# Tuning a helical minibinder against a bacterial methyltransferase domain

The starting design was a 75-residue minibinder with three helices, modelled against a bacterial methyltransferase domain-containing protein. All structures and binding effects described here were computed, and none was measured.

Target sequence: MEERRILDWEALYREQDVEEMPWFTPELDHDFADALKSLKIRSGYVLDLGTGSGTQAIALAELGFDVVASDISESAVRKAEARSKTKGSNIRFVKDDILATTLKGPFDIIFDRGIFHVFPPEKRNAYVQSIGGLLRKGGFLILKCFSDKEPPGEGPYRISEAEIRRSFVPAFQVLDIRASFFKGVRQPNPHALFCILQK

Starting binder: GKTREEILEETIKKAREKLPEELFEAAELILEVNAAEALRFGIPKEEMEKMLEKTVKQIEKLLKKLLKKEKKEKQ

Predicted starting complex, target first:
Amino acid sequence: MEERRILDWEALYREQDVEEMPWFTPELDHDFADALKSLKIRSGYVLDLGTGSGTQAIALAELGFDVVASDISESAVRKAEARSKTKGSNIRFVKDDILATTLKGPFDIIFDRGIFHVFPPEKRNAYVQSIGGLLRKGGFLILKCFSDKEPPGEGPYRISEAEIRRSFVPAFQVLDIRASFFKGVRQPNPHALFCILQK
Amino acid sequence: GKTREEILEETIKKAREKLPEELFEAAELILEVNAAEALRFGIPKEEMEKMLEKTVKQIEKLLKKLLKKEKKEKQ
């Protein structure tokens, strides 16, 4: 009786489908999918860093990965968890600040889709140290960020290949850096830099 | 012009004027996530404002649907 009068917060989160938002991407990012295929990785313990609405974590869980999905925002964690329940996905959602992480590794892979590029240069070493501490030896950071080919303007930092190398080498080996796009985020699609980095 | 923070705060205030208090926290959480993701993916603040306003309307529609259900169940 009381539960019927209390508005169902889970229904509210489910009904707030973000499909009309320009950044909504329900499928695993095509670069992430291609990287997993080229590396011949079909399973593992993985972190979806900055999970946001949870779409990438859900896609990874559906592929059979053991997924931890983290975000600095309690709000994002709650929203992603609610979405995960409607999809029947089993994902561990954790509020966490990657710059002062309390997550426990070792992860086989960390996926970063647009988180590194929100940090100013002076915070990037803390990011790199946290990622390194969370990955197993030989583990991968699969990173997609805004490219320096994207015009200056509002939004996140545009990152060059040189900035990637300065930030991650020698702690990581750069296996691949290439130009790409954040498909379905905005029109025109923002220019991206896609990176495969190994501890 | 307004900052992203001012746009977000104004939208939260509008939502509170339209929603019962038990929905305030959920509405604020949804709007905060949407605003943060808009910044993360480089969405202009004017477009973000329109999207946040649309989110409030969607929450209002859900509320009306739930209240209609509650009224029907009492009959």
């Amino acid at each position: 009786m009381e539960e019927r009068r209390i508005l169902d917060w889970e229904a509210l989160y489910r009904e707030q489908d973000v499909e009309e938002m320009p950044w909504f991407t329900p499928e695993l990012d095509h670069d992430f999918a291609d990287a997993l295929k080229s590396l011949k990785i079909r399973s593992g313990y993985v972190l979806d860093l900055g999970t946001g609405s949870g779409t990438q974590a859900i896609a990874l869980a559906e592929l059979g990965f053991d997924v931890v999905a983290s975000d600095i925002s309690e709000s994002a964690v709650r929203k992603a968890e609610a979405r995960s329940k409607t999809k029947g996905s089993n994902i561990r959602f954790v509020k966490d600040d990657i710059l002062a992480t309390t997550l426990k590794g070792p992860f086989d892979i960390i996926f970063d889709r647009g988180i590194f590029h929100v940090f100013p240069p002076e915070k990037r070493n803390a990011y790199v140290q946290s990622i390194g501490g969370l990955l197993r030896k030989g583990g991968f950071l699969i990173l997609k960020c805004f490219s320096d080919k994207e015009p200056p303007g509002e939004g996140p930092y545009r990152i060059s290949e040189a900035e990637i190398r300065r930030s991650f080498v020698p702690a990581f080996q750069v296996l691949d850096i290439r130009a790409s796009f954040f498909k379905g985020v905005r029109q025109p699609n923002p220019h991206a830099l896609f990176c495969i980095l190994q501890k | 012009g307004k900052t992203r923070e001012e746009i977000l705060e104004e939208t939260i205030k509008k939502a509170r004027e339209k929603l019962p208090e038990e929905l305030f926290e959920a509405a604020e959480l949804i709007l905060e996530v949407n605003a943060a993701e808009a910044l993360r993916f480089g969405i202009p603040k004017e477009e973000m404002e329109k999207m946040l306003e649309k989110t409030v309307k969607q929450i209002e529609k859900l509320l009306k649907k739930l209240l209609k259900k509650e009224k029907k169940e009492k009959q």

The binder met the target mainly through its second and third helices. Near the end of the second, Arg40 hydrogen-bonded to the target's backbone, while a group of binder side chains, including Phe41 and Ile43, surrounded target Trp23. Other binder residues lay along the target helix bearing Trp9 and Leu12, with salt bridges around the edges.

Each design added mutations to the best binder so far, called the parent sequence, and was compared with it.

## The second helix and its partners

The first design combined Arg40His and Glu70Ala. Arg40 had hydrogen-bonded to the backbone of target Gly50, Arg113 and His117, and Glu70 had formed a salt bridge with target Arg5. With these mutations, the complex was predicted to form less readily, and the parent sequence was kept. No reliable placement emerged for the binder. Histidine probably lacks the reach and the hydrogen-bond donors to replace arginine, though removing the salt bridge may also have mattered.

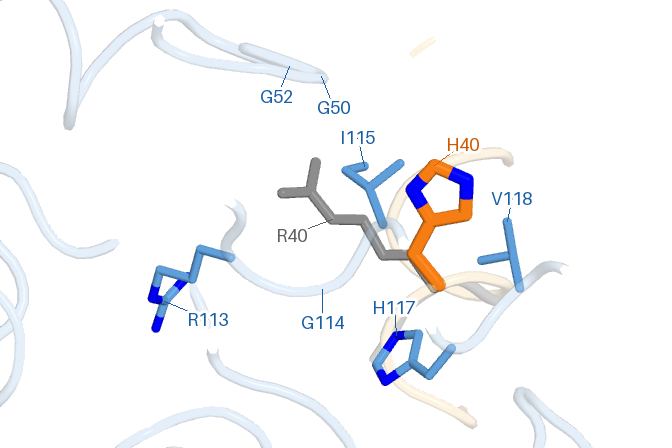
Arg40His near target Gly50, Arg113 and His117, with the old side chain in gray, the new one in orange and target residues in blue. Dashes in these pictures mark polar contacts in a single prediction; the discussion ignores those that don't recur across predictions.

Leu29Met and Asn34Glu changed a leucine resting on target Ser75 and an asparagine that touched target Trp23 and hydrogen-bonded to Lys79. The pair left the modelled binder about as sticky as before and was not kept. Met29 added contacts with target Tyr13 and Arg78, while Glu34 turned to Gln16 and Met21. The new contacts may simply have offset the lost ones.

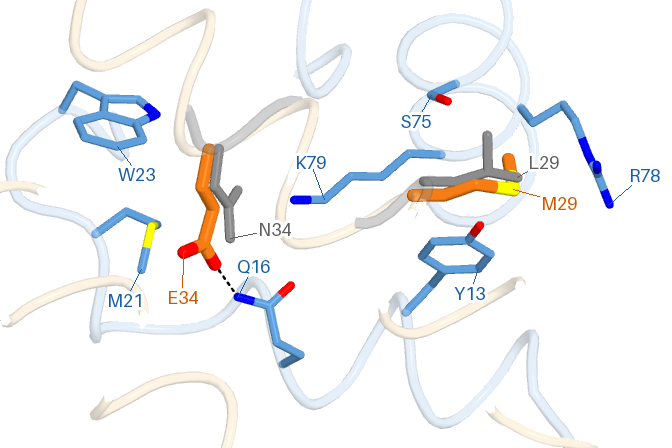
Leu29Met and Asn34Glu among target Tyr13, Gln16, Ser75 and Lys79.

Next came Glu37Ser with Phe41Leu. Glu37 had hydrogen-bonded to target Trp23, and Phe41 had nestled among target Trp23, Phe182 and Val185. This was a predicted loss for binding, and it was dropped. The binder's position became uncertain, plausibly because both smaller side chains withdrew support from the same target tryptophan.

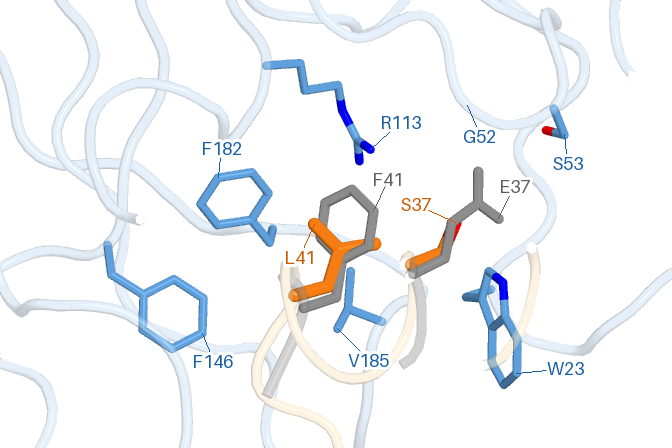
Glu37Ser and Phe41Leu beside target Trp23, Phe182 and Val185.

Phe41Ile and Ile43Glu altered that same phenylalanine and a loop isoleucine lying against target Pro22, Trp23 and Arg186. They made for a far worse binder in the prediction and were discarded. There was no dependable complex to inspect, but trading an aromatic ring for a branched chain while putting a charge beside nonpolar surface would likely spoil the fit.

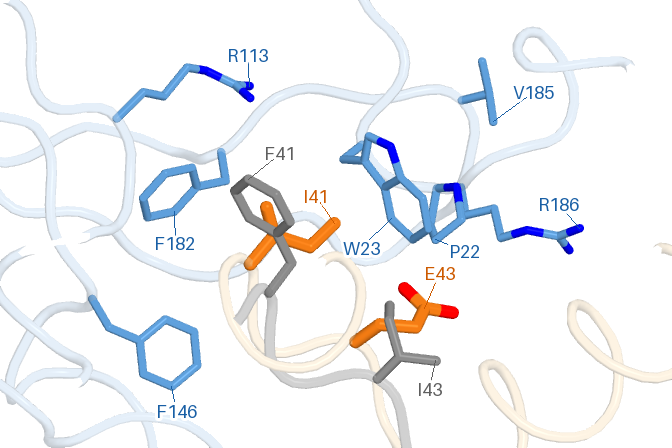
Phe41Ile and Ile43Glu with target Pro22, Trp23, Phe182 and Arg186.

Glu37Asp and Ala38Trp replaced two residues that both touched target Trp23. One would expect this variant to bind more weakly than the parent sequence, which stayed in place. It found no convincing binding position. Aspartate may be too short here, or tryptophan too large for the space an alanine had filled.

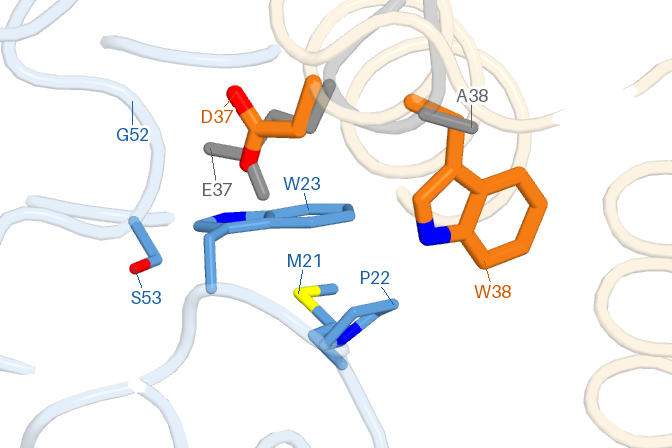
Glu37Asp and Ala38Trp near target Met21, Pro22 and Trp23.

## Around target Trp23 and Glu20

Asn34Glu returned alongside Lys54Gln, changing the binder's hydrogen-bond partner for target Lys79 and its salt-bridge partner for target Glu20. The modelled complex formed about as readily, so neither mutation was adopted. Glu34 hydrogen-bonded to target Gln16 and touched Met21 and Trp23, while Gln54 made no lasting contact. The Glu20 salt bridge appeared dispensable, at least in this combination.

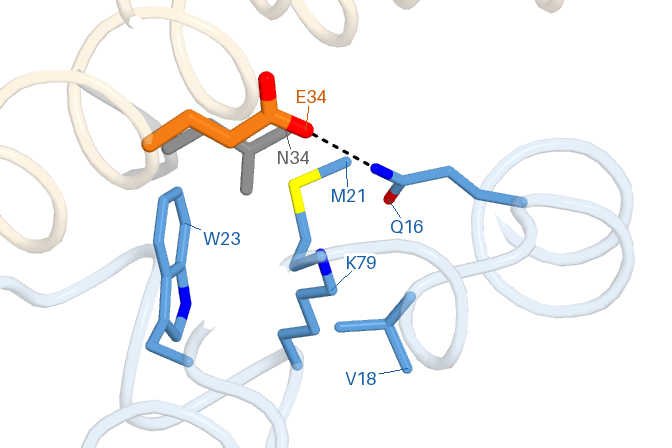
Asn34Glu amid target Gln16, Met21, Trp23 and Lys79.

Phe41Leu and Ile43Asp revisited the binder residues touching target Trp23, Phe182 and Pro22. Together they rendered the binder far less sticky in the model and were rejected. Again the complex was poorly defined. The drop exceeded that of Phe41Leu with Glu37Ser, suggesting that an acid at position 43 carried a substantial cost.

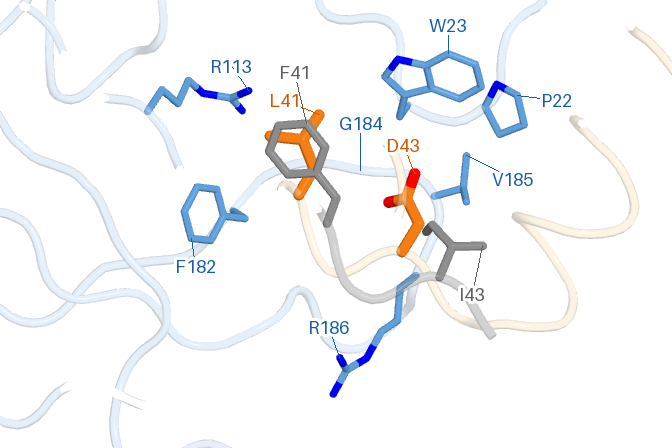
Phe41Leu and Ile43Asp near target Pro22, Trp23, Phe182 and Val185.

Asn34Asp changed the neighbor of target Trp23 and Lys79, while Glu47Gln changed a residue that only grazed target Pro22. The pair was predicted to be roughly binding-neutral and was left behind. Asp34 formed a salt bridge with target Lys79, and Gln47 stayed marginal. Replacing a hydrogen bond with a charge pair may gain little, since charged groups pay more to shed water.

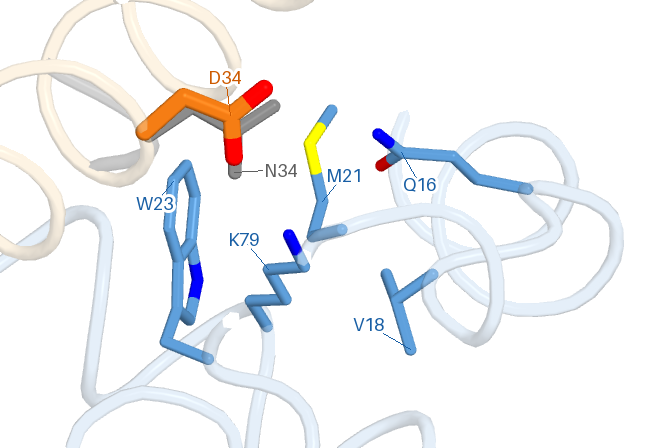
Asn34Asp with target Trp23 and Lys79.

Asn34Gln lengthened that same asparagine, and Pro44Ala replaced a loop proline with no consistent target contact. The result was an essentially unchanged binder by prediction, so the parent sequence stood. Gln34 leaned on target Met21, Ala44 brushed Glu154, and the binder's Lys54 lost its salt bridge. Position 34 seemed comfortable with several polar side chains.

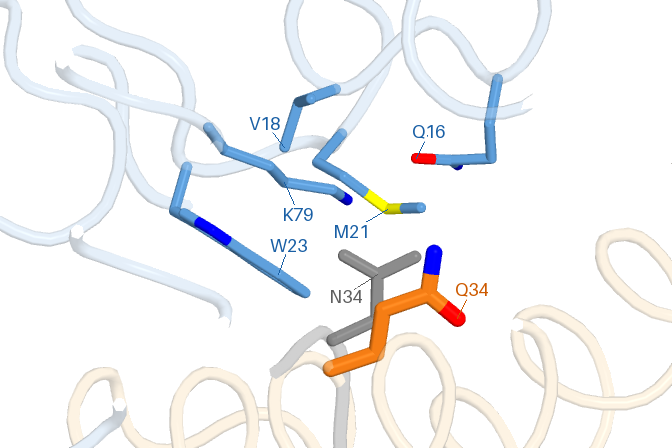
Asn34Gln near target Gln16, Met21 and Trp23.

## The target helices bearing Leu12 and Ser75

Leu29Glu and Ile59Trp replaced hydrophobic residues resting on target Ser75 and Leu12, respectively. This variant was expected to bind more tightly, and it became the parent sequence. Glu29 kept the Ser75 contact and formed a salt bridge with target Arg78. Trp59 stayed on Leu12 and also hydrogen-bonded to target Gln16. An acid plausibly suited the polar patch better than leucine, and tryptophan offered both a broad surface and a hydrogen-bond donor. Either mutation, or both, could have been responsible.

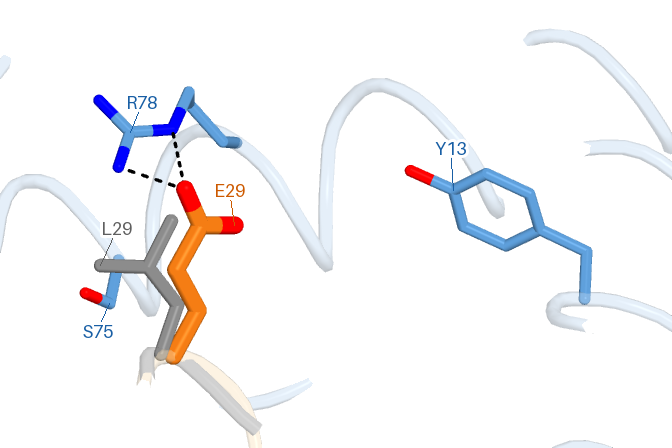
Leu29Glu beside target Tyr13, Ser75 and Arg78.

## The turn after the second helix and its surroundings

Gly42Leu and Glu70Lys came next. Gly42 had skimmed target Phe146, Gly155, Pro156 and Arg186, and in this parent sequence Glu70 only brushed target Arg4. Upon mutation, the complex was predicted to form less readily, and the pair was dropped. Leu42 pressed against target Phe146, Gly155, Pro156 and Arg158, while Lys70 had no stable partner. The added contacts do not explain the decline. The turn may need glycine's backbone freedom, or lysine may be unwelcome near the target's arginines.

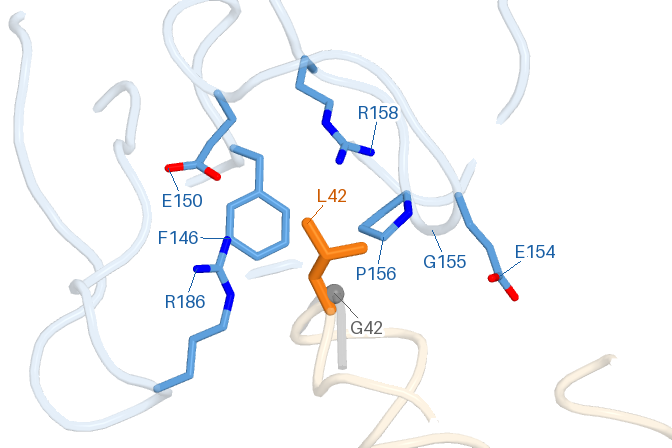
Gly42Leu among target Phe146, Gly155, Pro156 and Arg158.

Arg40Trp replaced the arginine bonded to the target's backbone, and Thr55His replaced a threonine in faint contact with target Gln16 and Met21. They left the modelled binder far less sticky and were discarded. It no longer settled into a trustworthy position. A rigid indole probably cannot reproduce arginine's spread of hydrogen bonds, although His55 may have contributed.

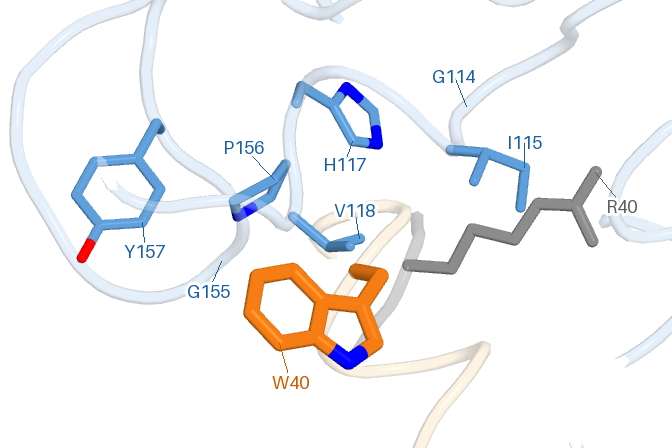
Arg40Trp near target Gly114, Ile115, His117 and Val118.

Phe41Met and Leu66Phe changed residues touching target Trp23, Arg113, Phe182 and Val185 in the first case and target Asp8 in the second. The combination was a computed loss for binding and was not kept. Met41 held on to Phe182 and Val185 but lost Trp23 and Arg113, while Phe66 met target Ile6 and Leu7. Despite some new contacts elsewhere, the binder also lost hydrogen bonds from Arg40 to target Gly50 and from Trp59 to target Gln16. Methionine apparently filled the site less completely than the ring.

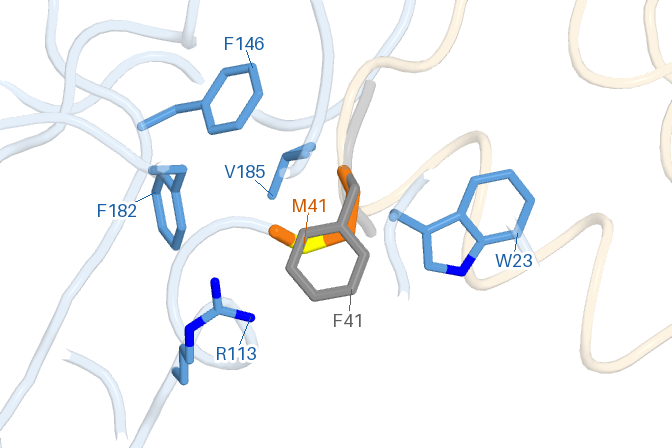
Phe41Met with target Trp23, Arg113, Phe182 and Val185.

Ile30Ser and Gly42Trp swapped an isoleucine lying on target Gln16 and the glycine in the turn. They made for a worse predicted binder, so the parent sequence remained. Ser30 hardly reached the target. Trp42 spread over target Phe146 and Glu154 to Pro156, and its backbone hydrogen-bonded to Arg186. However, binder Arg4 lost its salt bridge to target Glu154, and binder Leu39 left Gly155. The bulky ring may have displaced those existing contacts.

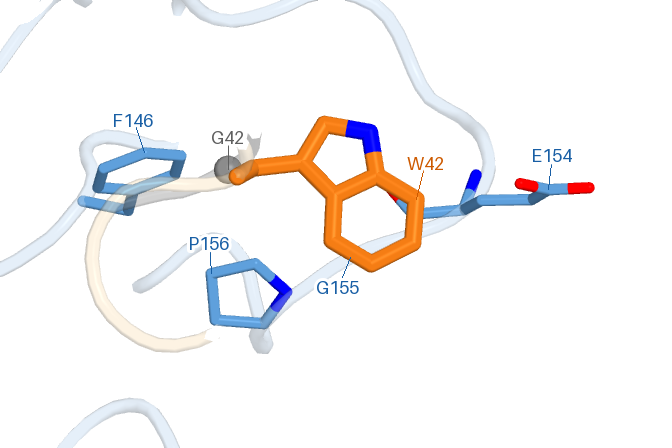
Gly42Trp against target Phe146, Glu154, Gly155 and Pro156.

Arg40Ser and Gly42Ile changed both the arginine bonded to the target's backbone and the glycine near target Gly155. One would expect this variant to bind far more weakly, and it was rejected. The binder adopted a different pose, with Ser40 just grazing target Gly114 and Ile42 touching Gly155. Serine was presumably too short to anchor the helix, and isoleucine may have strained the turn.

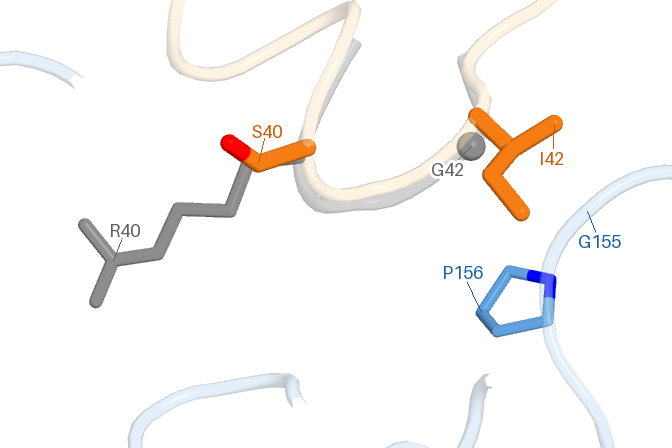
Arg40Ser and Gly42Ile near target Gly155 and Pro156, with the old binder laid onto the new pose.

## From target Lys79 to Trp23 and Tyr13

Ile30Asp and Met51Leu replaced the isoleucine on target Gln16 and a methionine against target Met21 and Pro22. The complex was predicted to form more readily, and both mutations entered the parent sequence. Asp30 formed a salt bridge with target Lys79, and Leu51 added Trp23 to the methionine's contacts. A few interactions disappeared, including the hydrogen bond from binder Trp59 to target Gln16. The charge pair, a snugger fit at Trp23, or both may have outweighed those losses.

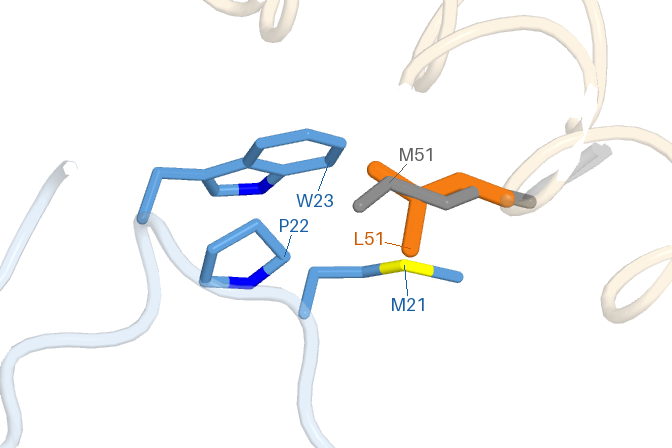
Met51Leu beside target Met21, Pro22 and Trp23.

Val33Ala and Glu37Gln altered residues then touching target Ala76 and Trp23, respectively. They rendered the modelled binder stickier and were carried forward. Ala33 made only glancing contact with target Ser73 and Ser75, while Gln37 stayed against Trp23. Meanwhile, binder Glu29 gained contacts with target Ser73 and Glu74 and a hydrogen bond to Ser75. The smaller alanine may have let the helix settle closer, and glutamine preserved glutamate's length without placing a charge against the tryptophan. Their separate effects are unknown.

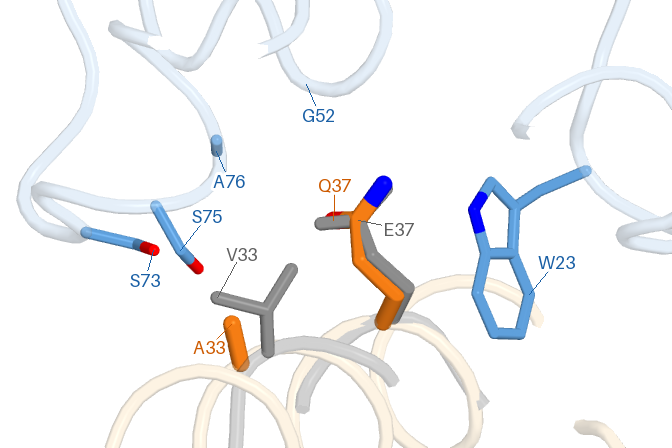
Val33Ala and Glu37Gln with target Trp23, Ser73, Ser75 and Ala76.

Leu23Met and Gln58Met changed residues in light contact with the target, the first near Leu7, Trp9 and Leu12 and the second near Gln16 and Asp17. The pair was about neutral for predicted binding and was not adopted. Met23 reached target Trp9 and Met58 reached Tyr13, but binder Glu22 lost its salt bridge to target Arg5, and Glu29 lost its hold on Ser73. The gains and losses seem to have cancelled.

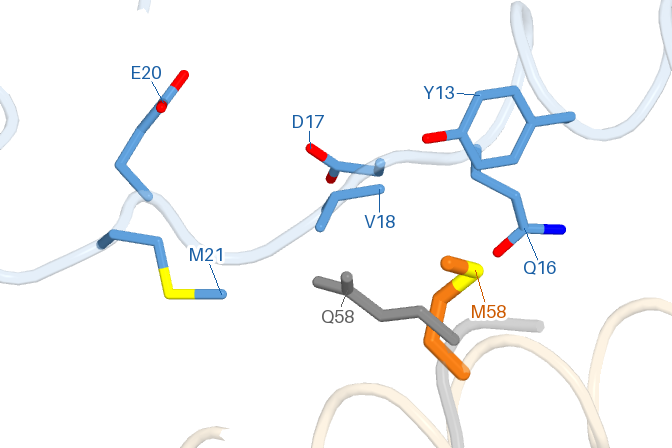
Gln58Met near target Tyr13, Gln16 and Asp17.

## What this target wants from a binder

The best design carried Leu29Glu, Ile30Asp, Val33Ala, Glu37Gln, Met51Leu and Ile59Trp. It was predicted to bind far better than the starting design, with a confidently modelled interface.

Best binder: GKTREEILEETIKKAREKLPEELFEAAEEDLEANAAQALRFGIPKEEMEKLLEKTVKQWEKLLKKLLKKEKKEKQ

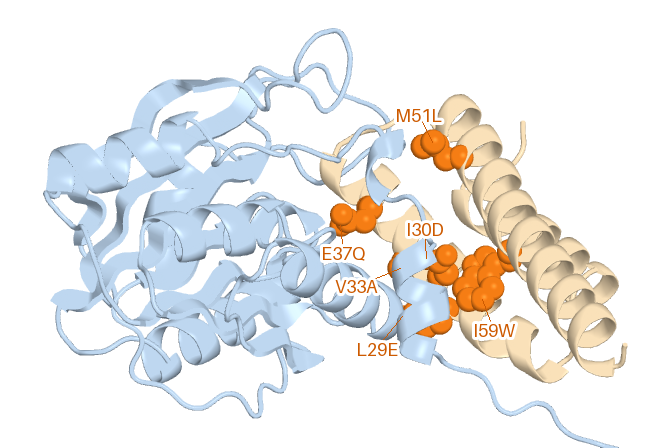
The whole final complex, with the target in pale blue, the binder in pale orange and side chains that differ from the start as orange spheres.

Because mutations came in pairs, the preferences at individual positions are inferences. The predictions favor keeping the binder's central anchor: Arg40 to hydrogen-bond with the target's backbone, aromatic Phe41 against target Trp23, Phe182 and Val185, a flexible Gly42, and hydrophobic Ile43 beside target Pro22. Every design that changed one of these fared worse.

Around target Trp23, they favor a long, neutral glutamine at binder position 37 and leucine at 51. Along the target's polar stretch from Ser73 to Lys79, they favor acids at 29 and 30 with a small alanine at 33. Glu29 ended up hydrogen-bonded to target Ser73, Glu74 and Ser75 rather than paired with Arg78, while Asp30 paired with Lys79. Tryptophan at 59 supplied a broad surface against target Trp9 and Gln16. Position 34 accepted each polar residue tried, and the salt bridge from 54 appeared optional.

The predictions argue against replacing Arg40 or Phe41, putting an acid at 43, shortening the side chain at 37, or adding bulk at 42 and possibly 38, even where a larger side chain would touch more of the target.